Nanobody design against a PPOX class F420-dependent oxidoreductase

The target was a PPOX class F420-dependent oxidoreductase from unclassified Caldilineaceae.

Target sequence: MKLSDIGNPKYIALETFRQNGQAVRTPVWTVAQEGKLLVWTQGDSWKVRRARNNPRVRVARCDMRGNVQGPWVECVVRSISDDEETKRAMAGLLRRKYPFAVAVLSLIAVIRGTNKGQVVVEIGDV

Starting nanobody (both chains numbered sequentially): QVQLQESGGGLVQAGGSLRLSCTASGRTSLISETGWFRQAPGKDREFVAAISGSGGYTDNAGSVKGRFTISRDNAKNTVYLQMNSLKPEDTAVYYCAAELSLGPGGLFDKVYWGQGTQVTVSS

Predicted structure:
């Protein structure tokens, strides 16, 4: 299985691994671009901590609650970026995919102070 | 939002034990995971242990595996770190941290930190 088989779903179940090898499944929004999956999340979140420690991950299509709806793909985190140009590009991609809902939720993040410290996680084929 | 209060730090002889406590207040039902980190003088903050919000999963750094146990008391909104067989290299400020899931899709996840508690292990 390759990431292209995932397509461009709204959510993926992202499995990152604890130090003891146990998988932790988190549903995340994603955007497919150029054979990669992009995830916009908090840089100090623990899914990112796990990915920095072990870039091996697995992904599958899922619903909002993380219930898997397709095959698992073994993949790797290629980069984790907090660059402002990258974050603006990601925000643009998400806004085109989910225009009004993402804009409203992004405004709420600014008000609550969760708009800072965000990263873009690039997931590629092994 | 969540506030975290650590307690239980102090001075202890090598080979001894301490139990750290982390009590959470505020929007505690949104906590997905709570953990302990530590920072020794002149070093980066490092992961020690974590426990899921339900208490069903735990994780420990390799350096403390078998010596430290994380547990939780949901009635008190408190997470414990039992530290046994302490070594001088365990000397650090220990920080409690909690991750809250504030919305779908991972965009609004936020980590809250306590103020830290000093643990000093003398040889």
């Amino acid at each position: 299985m390759k990431l292209s088989d995932i397509g461009n779903p709204k959510y993926i179940a992202l499995e990152t691994f604890r130090q003891n090898g146990q998988a932790v499944r988190t549903p995340v929004w994603t955007v497919a671009q150029e054979g990669k999956l992009l995830v916009w999340t908090q840089g100090d979140s623990w899914k990112v901590r796990r990915a920095r420690n072990n870039p091996r991950v697995r992904v599958a299509r899922c619903d909002m609650r993380g219930n898997v709806q397709g095959p698992w793909v073994e993949c790797v985190v290629r980069s984790i970026s907090d660059d402002e140009e990258t974050k603006r590009a990601m925000a643009g991609l998400l806004r085109r995919k989910y225009p009004f809902a993402v804009a409203v939720l992004s405004l709420i993040a600014v008000i609550r102070g969760t708009n800072k410290g965000q990263v873009v996680v690039e997931i590629g084929d092994v | 939002q969540v506030q975290l209060q650590e307690s239980g730090g102090g001075l202890v002889q090598a080979g001894g034990s301490l139990r750290l406590s982390c009590t959470a207040s505020g929007r505690t039902s949104l906590i997905s995971e709570t953990g302990w980190f530590r920072q020794a003088p002149g070093k980066d903050r490092e992961f020690v242990a974590a426990i899921s919000g339900s208490g069903g999963y735990t994780d420990n750094a390799g350096s403390v595996k078998g010596r430290f146990t994380i547990s939780r008391d949901n009635a008190k909104n408190t997470v414990y770190l039992q530290m046994n067989s302490l070594k001088p290299e365990d000397t650090a400020v220990y920080y409690c941290a909690a991750e809250l899931s504030l919305g779908p899709g991972g965009l609004f996840d936020k980590v809250y930190w306590g103020q830290g508690t000093q643990v000093t292990v003398s040889s």

All structures and outcomes here are computed predictions, and none was measured experimentally.

1. The first candidate changed glutamate 99 to threonine, proline 104 to phenylalanine, glycine 105 to alanine and lysine 110 to histidine, all in CDR3, and ranked far worse. Glu99 had lain against target Ser45 and Trp46, Pro104 against Met64, and Gly105 had shared a backbone hydrogen bond with Trp29. Lys110 had no stable partner. No reliable binding mode emerged, so the cause was unclear.

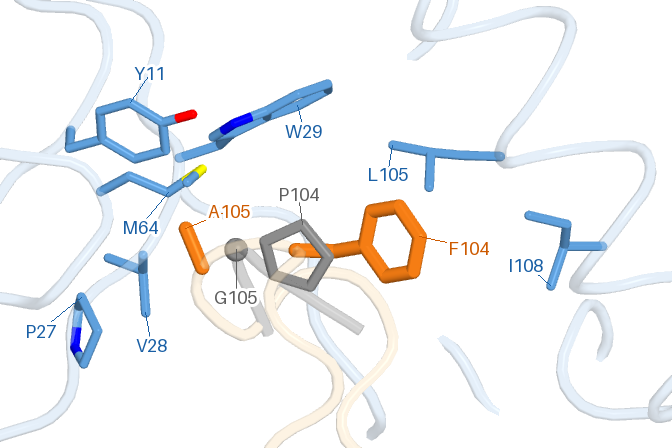
Glycine 105 to alanine and proline 104 to phenylalanine near target Trp29 and Met64, with old side chains gray, new ones orange and target residues blue. Throughout, dashed lines are the polar contacts of just the one model drawn; some don't hold up in repeat predictions, and the text doesn't count them.

2. With leucine 30 to serine and glutamate 33 to tyrosine in CDR1, plus leucine 107 to isoleucine and phenylalanine 108 to leucine in CDR3, the modelled interface deteriorated sharply. The nanobody could not be placed with confidence. Leu107 and Phe108 had covered hydrophobic target residues and Leu30 had no regular contact, but Glu33 had formed salt bridges with target Arg18 and Arg50, which tyrosine cannot do.

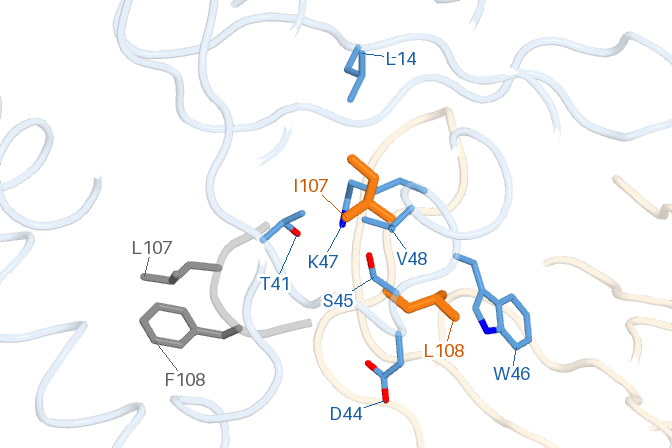
Leucine 107 to isoleucine and phenylalanine 108 to leucine, overlaid on the earlier pose near target Thr41, Trp46 and Lys47.

3. Leucine 100 to asparagine, serine 101 to arginine, proline 104 to valine and phenylalanine 108 to leucine, all in CDR3, made the modelled interaction stronger. Asn100 gained a hydrogen bond to target Arg112, while Arg101 only grazed the surface. Val104 reached beyond Met64 to target Tyr11, Pro27, Val28 and Trp29. Leu108 kept target Leu105 and Ala109 and added Ile108 and Arg112. Broader packing probably outweighed the loss of Gly105's backbone bond, and this became the working design.

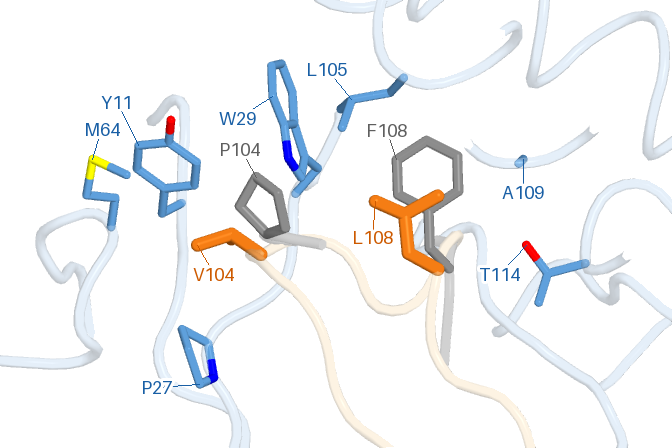
Phenylalanine 108 to leucine and proline 104 to valine, with target Tyr11, Trp29, Met64, Leu105 and Ala109.

4. Aspartate 59 to glutamine in CDR2 and valine 111 to tyrosine in CDR3 were predicted to be very harmful. Asp59 had sat against target Arg18 and hydrogen-bonded to the backbone of Gln19 and Asn20, while Val111 had touched Asp44. Losing a short acid or adding a bulky ring might have been responsible, but the model gave no trustworthy complex to inspect.

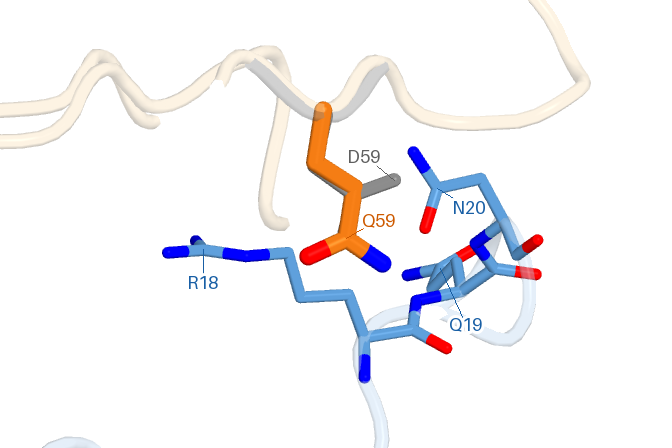
Aspartate 59 to glutamine, overlaid on the earlier pose beside target Arg18, Gln19 and Asn20.

5. The predicted effect of leucine 102 to isoleucine and glycine 106 to aspartate, both in CDR3, was strongly negative. Asp106 hydrogen-bonded to target Thr41, as the glycine backbone had, and added a salt bridge with Lys47. However, Ile102 nearly lost target Arg112, and Val104 left Pro27 and Val28. The new charge pair may not have repaid the lost packing and the cost of stripping water from a carboxylate.

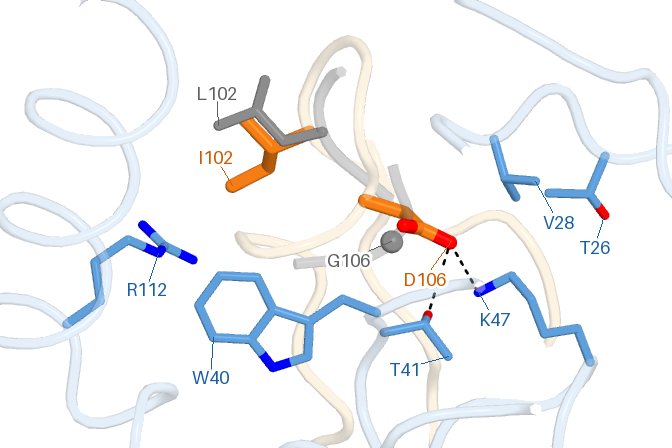
Glycine 106 to aspartate and leucine 102 to isoleucine, with target Val28, Thr41, Lys47 and Arg112.

6. The modelled interface improved with glycine 105 to phenylalanine and glycine 106 to glutamine in CDR3. Where Gly105 had only skimmed the target, Phe105 rested on its Trp29 and Leu105. Gln106 lay along target Val28, Val39, Trp40 and Thr41 and hydrogen-bonded to the backbone of Trp29 and Trp40. The pair seemed to fill empty space, with the neutral amide suiting the exposed strand backbone. Both joined the working design.

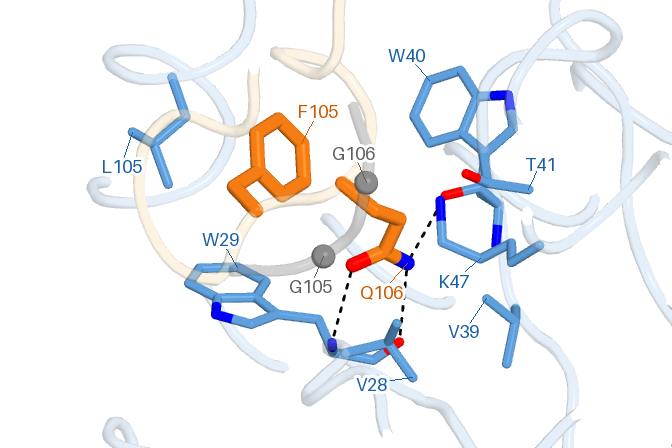
Glycine 106 to glutamine and glycine 105 to phenylalanine, with target Val28, Trp29, Trp40, Thr41 and Leu105.

7. This candidate combined glutamate 33 to aspartate (CDR1), alanine 50 to leucine and threonine 58 to glutamate (CDR2), and lysine 110 to tyrosine (CDR3), and the modelled interaction got much weaker. Asp33 kept both salt bridges, and Leu50 still touched target Trp46. The likelier costs were position 58's backbone bond to target Asn20 and Lys110's contacts with Arg112 and Thr114, all of which disappeared.

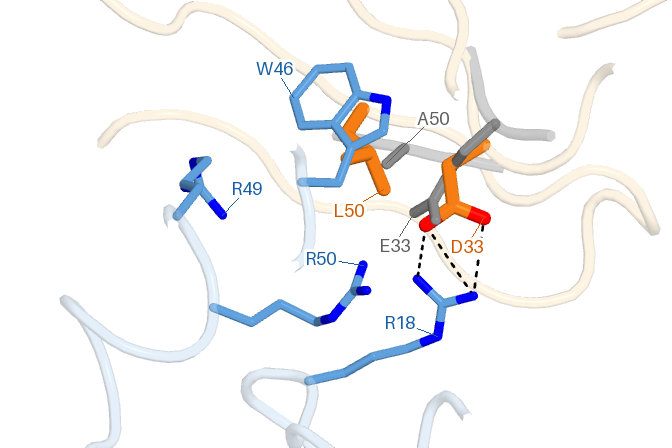
Glutamate 33 to aspartate and alanine 50 to leucine, with target Arg18, Trp46, Arg49 and Arg50.

8. Phenylalanine 105 to valine and aspartate 109 to lysine, in CDR3, ranked far worse, and no dependable pose was found. Asp109 had paired with target Lys47, so reversing its charge plausibly caused repulsion. Valine also had less reach toward target Trp29 and Leu105.

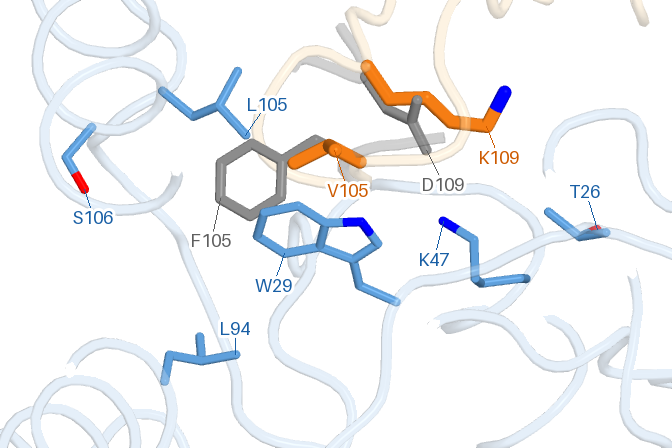
Aspartate 109 to lysine and phenylalanine 105 to valine, with target Trp29, Lys47 and Leu105.

9. Changing aspartate 59 to serine in CDR2, with valine 104 to alanine, leucine 107 to threonine and leucine 108 to asparagine in CDR3, was predicted to be severely harmful. Ser59 lost the backbone bonds to target Gln19 and Asn20, and Ala104 traded Met64 for Pro27. Thr107 gave up target Thr41, Thr114 and Gln118, while Asn108 exchanged packing on Ile108 and Ala109 for a bond to Thr114. Smaller or more polar side chains apparently covered this surface poorly.

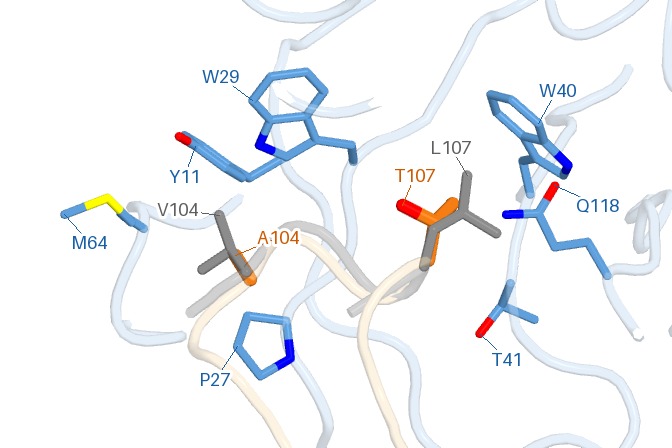
Leucine 107 to threonine and valine 104 to alanine, with target Tyr11, Trp40, Met64 and Gln118.

10. Phenylalanine 105 to tyrosine and leucine 108 to histidine, in CDR3, weakened the modelled interaction. Tyr105 kept the same partners, and His108 added a hydrogen bond to the backbone of target Leu105, although Gln106 stopped packing against Trp40. The contacts did not clearly explain the decline, but the largely nonpolar target helix may prefer leucine.

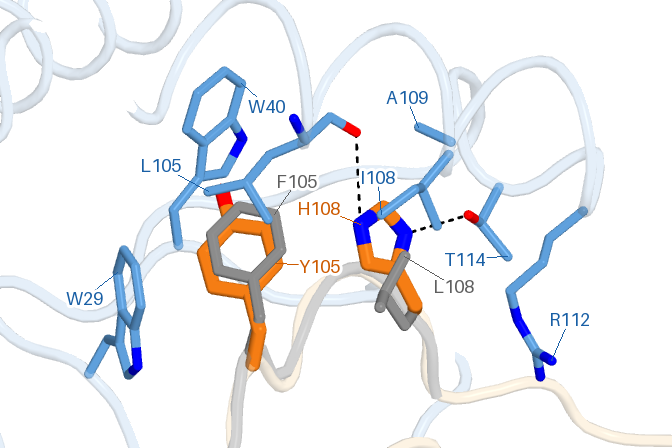
Leucine 108 to histidine and phenylalanine 105 to tyrosine, with target Trp29, Leu105, Ile108 and Arg112.

11. For serine 52 to arginine and tyrosine 57 to lysine in CDR2, with tyrosine 112 to arginine in CDR3, the predicted effect was strongly negative. Ser52 had just brushed target Arg18, and Arg52 now put a like charge beside it, probably an unfavorable arrangement. Lys57 still touched target Gln22, and binder position 112 remained without a partner. Asn100 also lost its hydrogen bond.

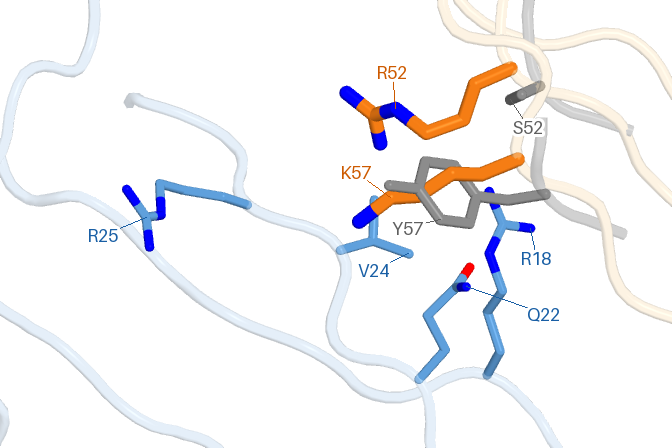
Tyrosine 57 to lysine and serine 52 to arginine, with target Arg18 and Gln22.

12. Glutamate 33 to arginine and glycine 35 to isoleucine (CDR1), aspartate 59 to tryptophan (CDR2) and lysine 110 to isoleucine (CDR3) made the modelled interface deteriorate badly. No convincing complex formed. Two acids near target Arg18 were gone, one replaced by a positive charge. Isoleucine may also have crowded target Trp46 at position 35, and could not reproduce Lys110's bond to the target's Arg112 backbone.

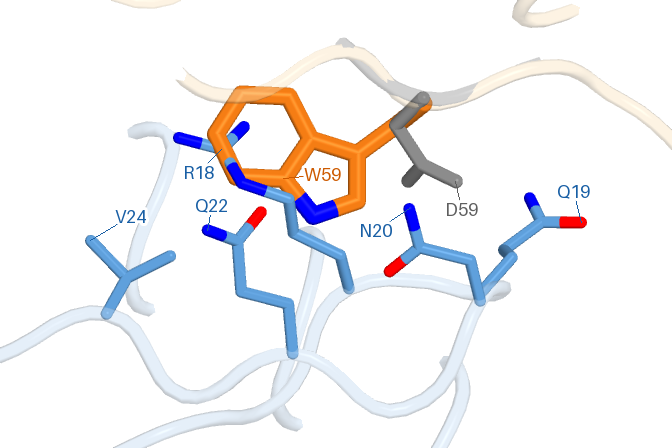
Aspartate 59 to tryptophan, overlaid on the earlier pose near target Arg18, Gln19 and Asn20.

13. Tyrosine 57 to glutamine in CDR2 and phenylalanine 105 to glutamine in CDR3 were predicted to be harmless, ranking about level with the working design, which was retained. Gln57 kept target Gln22 and added a bond to Arg18. Gln105 still lay on target Trp29 and Leu105, though its neighbors lost some packing. Neither position seemed to require an aromatic ring.

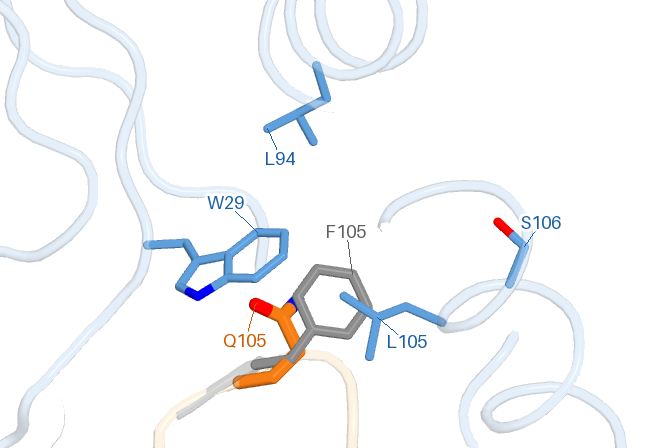
Phenylalanine 105 to glutamine, with target Trp29 and Leu105.

14. The candidate with glutamate 33 to isoleucine in CDR1 and leucine 107 to tyrosine in CDR3 ranked far worse and had no credible placement. It removed the acid paired with target Arg18 and Arg50. Tyrosine may also have been too large for Leu107's site among target Trp40, Thr41 and Gln118.

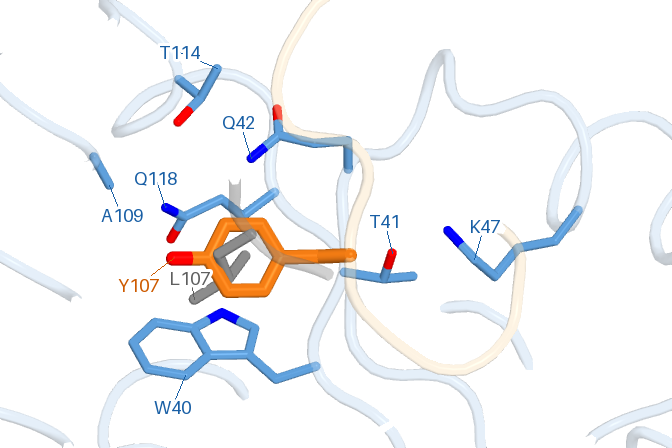
Leucine 107 to tyrosine, overlaid on the earlier pose near target Trp40, Thr41 and Gln118.

15. Serine 52 to alanine and tyrosine 57 to phenylalanine in CDR2, with aspartate 109 to glutamate in CDR3, were predicted to be helpful. Each kept its target partner: Arg18 (faintly), Gln22 and Lys47, respectively. Val104 regained target Val28 and Leu108 regained target Leu105, while Glu33 lost its bridge to Arg50 and Asn100 its bond to Arg112. A small shift toward better packing was one possible explanation. This became the working design.

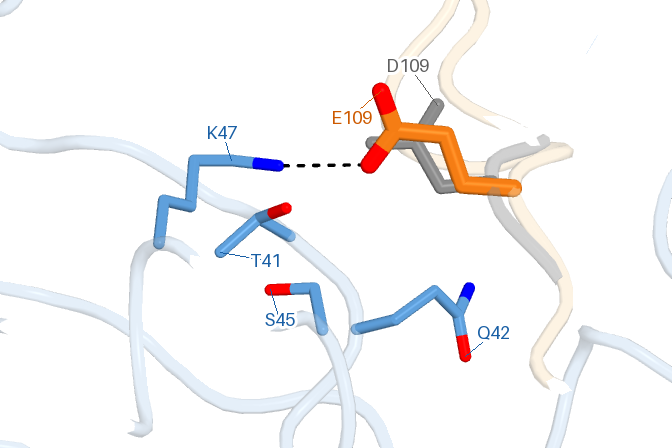
Aspartate 109 to glutamate, with target Thr41, Gln42, Ser45 and Lys47.

16. With leucine 107 to isoleucine and glutamate 109 to aspartate in CDR3, the modelled interaction got weaker. Both positions kept their partners, and the Glu33 and Asn100 contacts just lost returned. However, Leu108 no longer packed against target Arg112, and framework Gly62 lost a bond to Gln19. Side-chain length or branching may have mattered, but the contacts did not settle it.

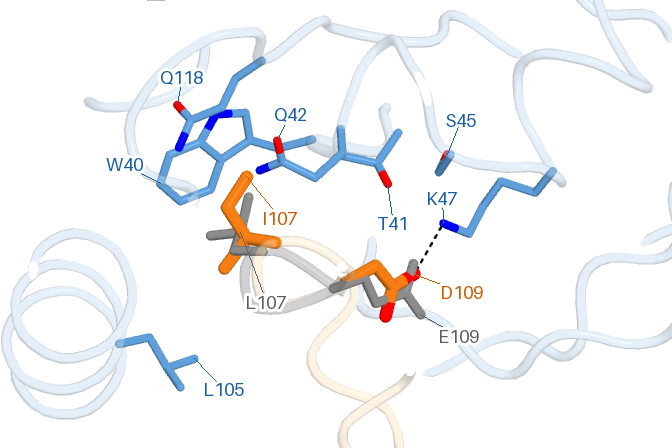
Leucine 107 to isoleucine and glutamate 109 to aspartate, with target Trp40, Thr41, Lys47 and Gln118.

Candidate 15 was best overall and ranked far better than the start, with a confidently predicted interface. It carried the substitutions from candidates 3, 6 and 15.

Final sequence: QVQLQESGGGLVQAGGSLRLSCTASGRTSLISETGWFRQAPGKDREFVAAIAGSGGFTDNAGSVKGRFTISRDNAKNTVYLQMNSLKPEDTAVYYCAAENRLGVFQLLEKVYWGQGTQVTVSS

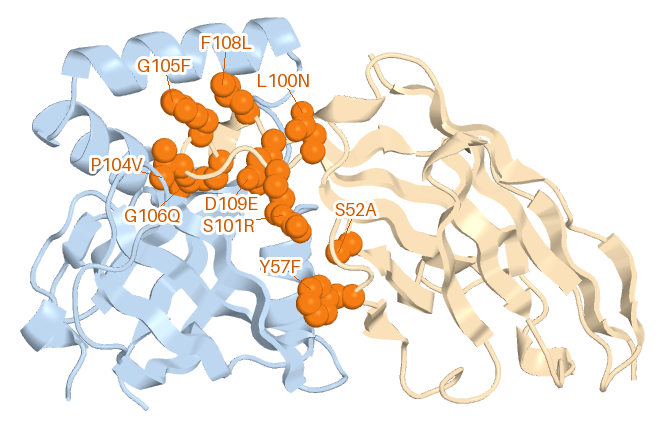
The final complex, with the target pale blue, the nanobody pale orange and side chains differing from the start as orange spheres.

Because substitutions always came in groups, individual preferences remain inferences. The predictions favor a CDR3 that fills the target's nonpolar surface: valine at 104 near Tyr11 and Met64, phenylalanine or another long side chain at 105, leucine at 107 against Trp40, and leucine at 108 against the helix from Leu105 to Arg112. They favor a neutral amide at 106 for bonding to the target backbone, and lysine at 110 for the backbone of target Arg112.

The target's basic residues appear to want acids, with Glu33 and Asp59 near Arg18 and Glu109 facing Lys47, while framework Phe37 and Phe47 cover target Trp46 and Arg49. The predictions argue against removing those acids, adding positive charge beside target Arg18, shrinking the CDR3 hydrophobic residues too far, or trading packing for an extra polar contact.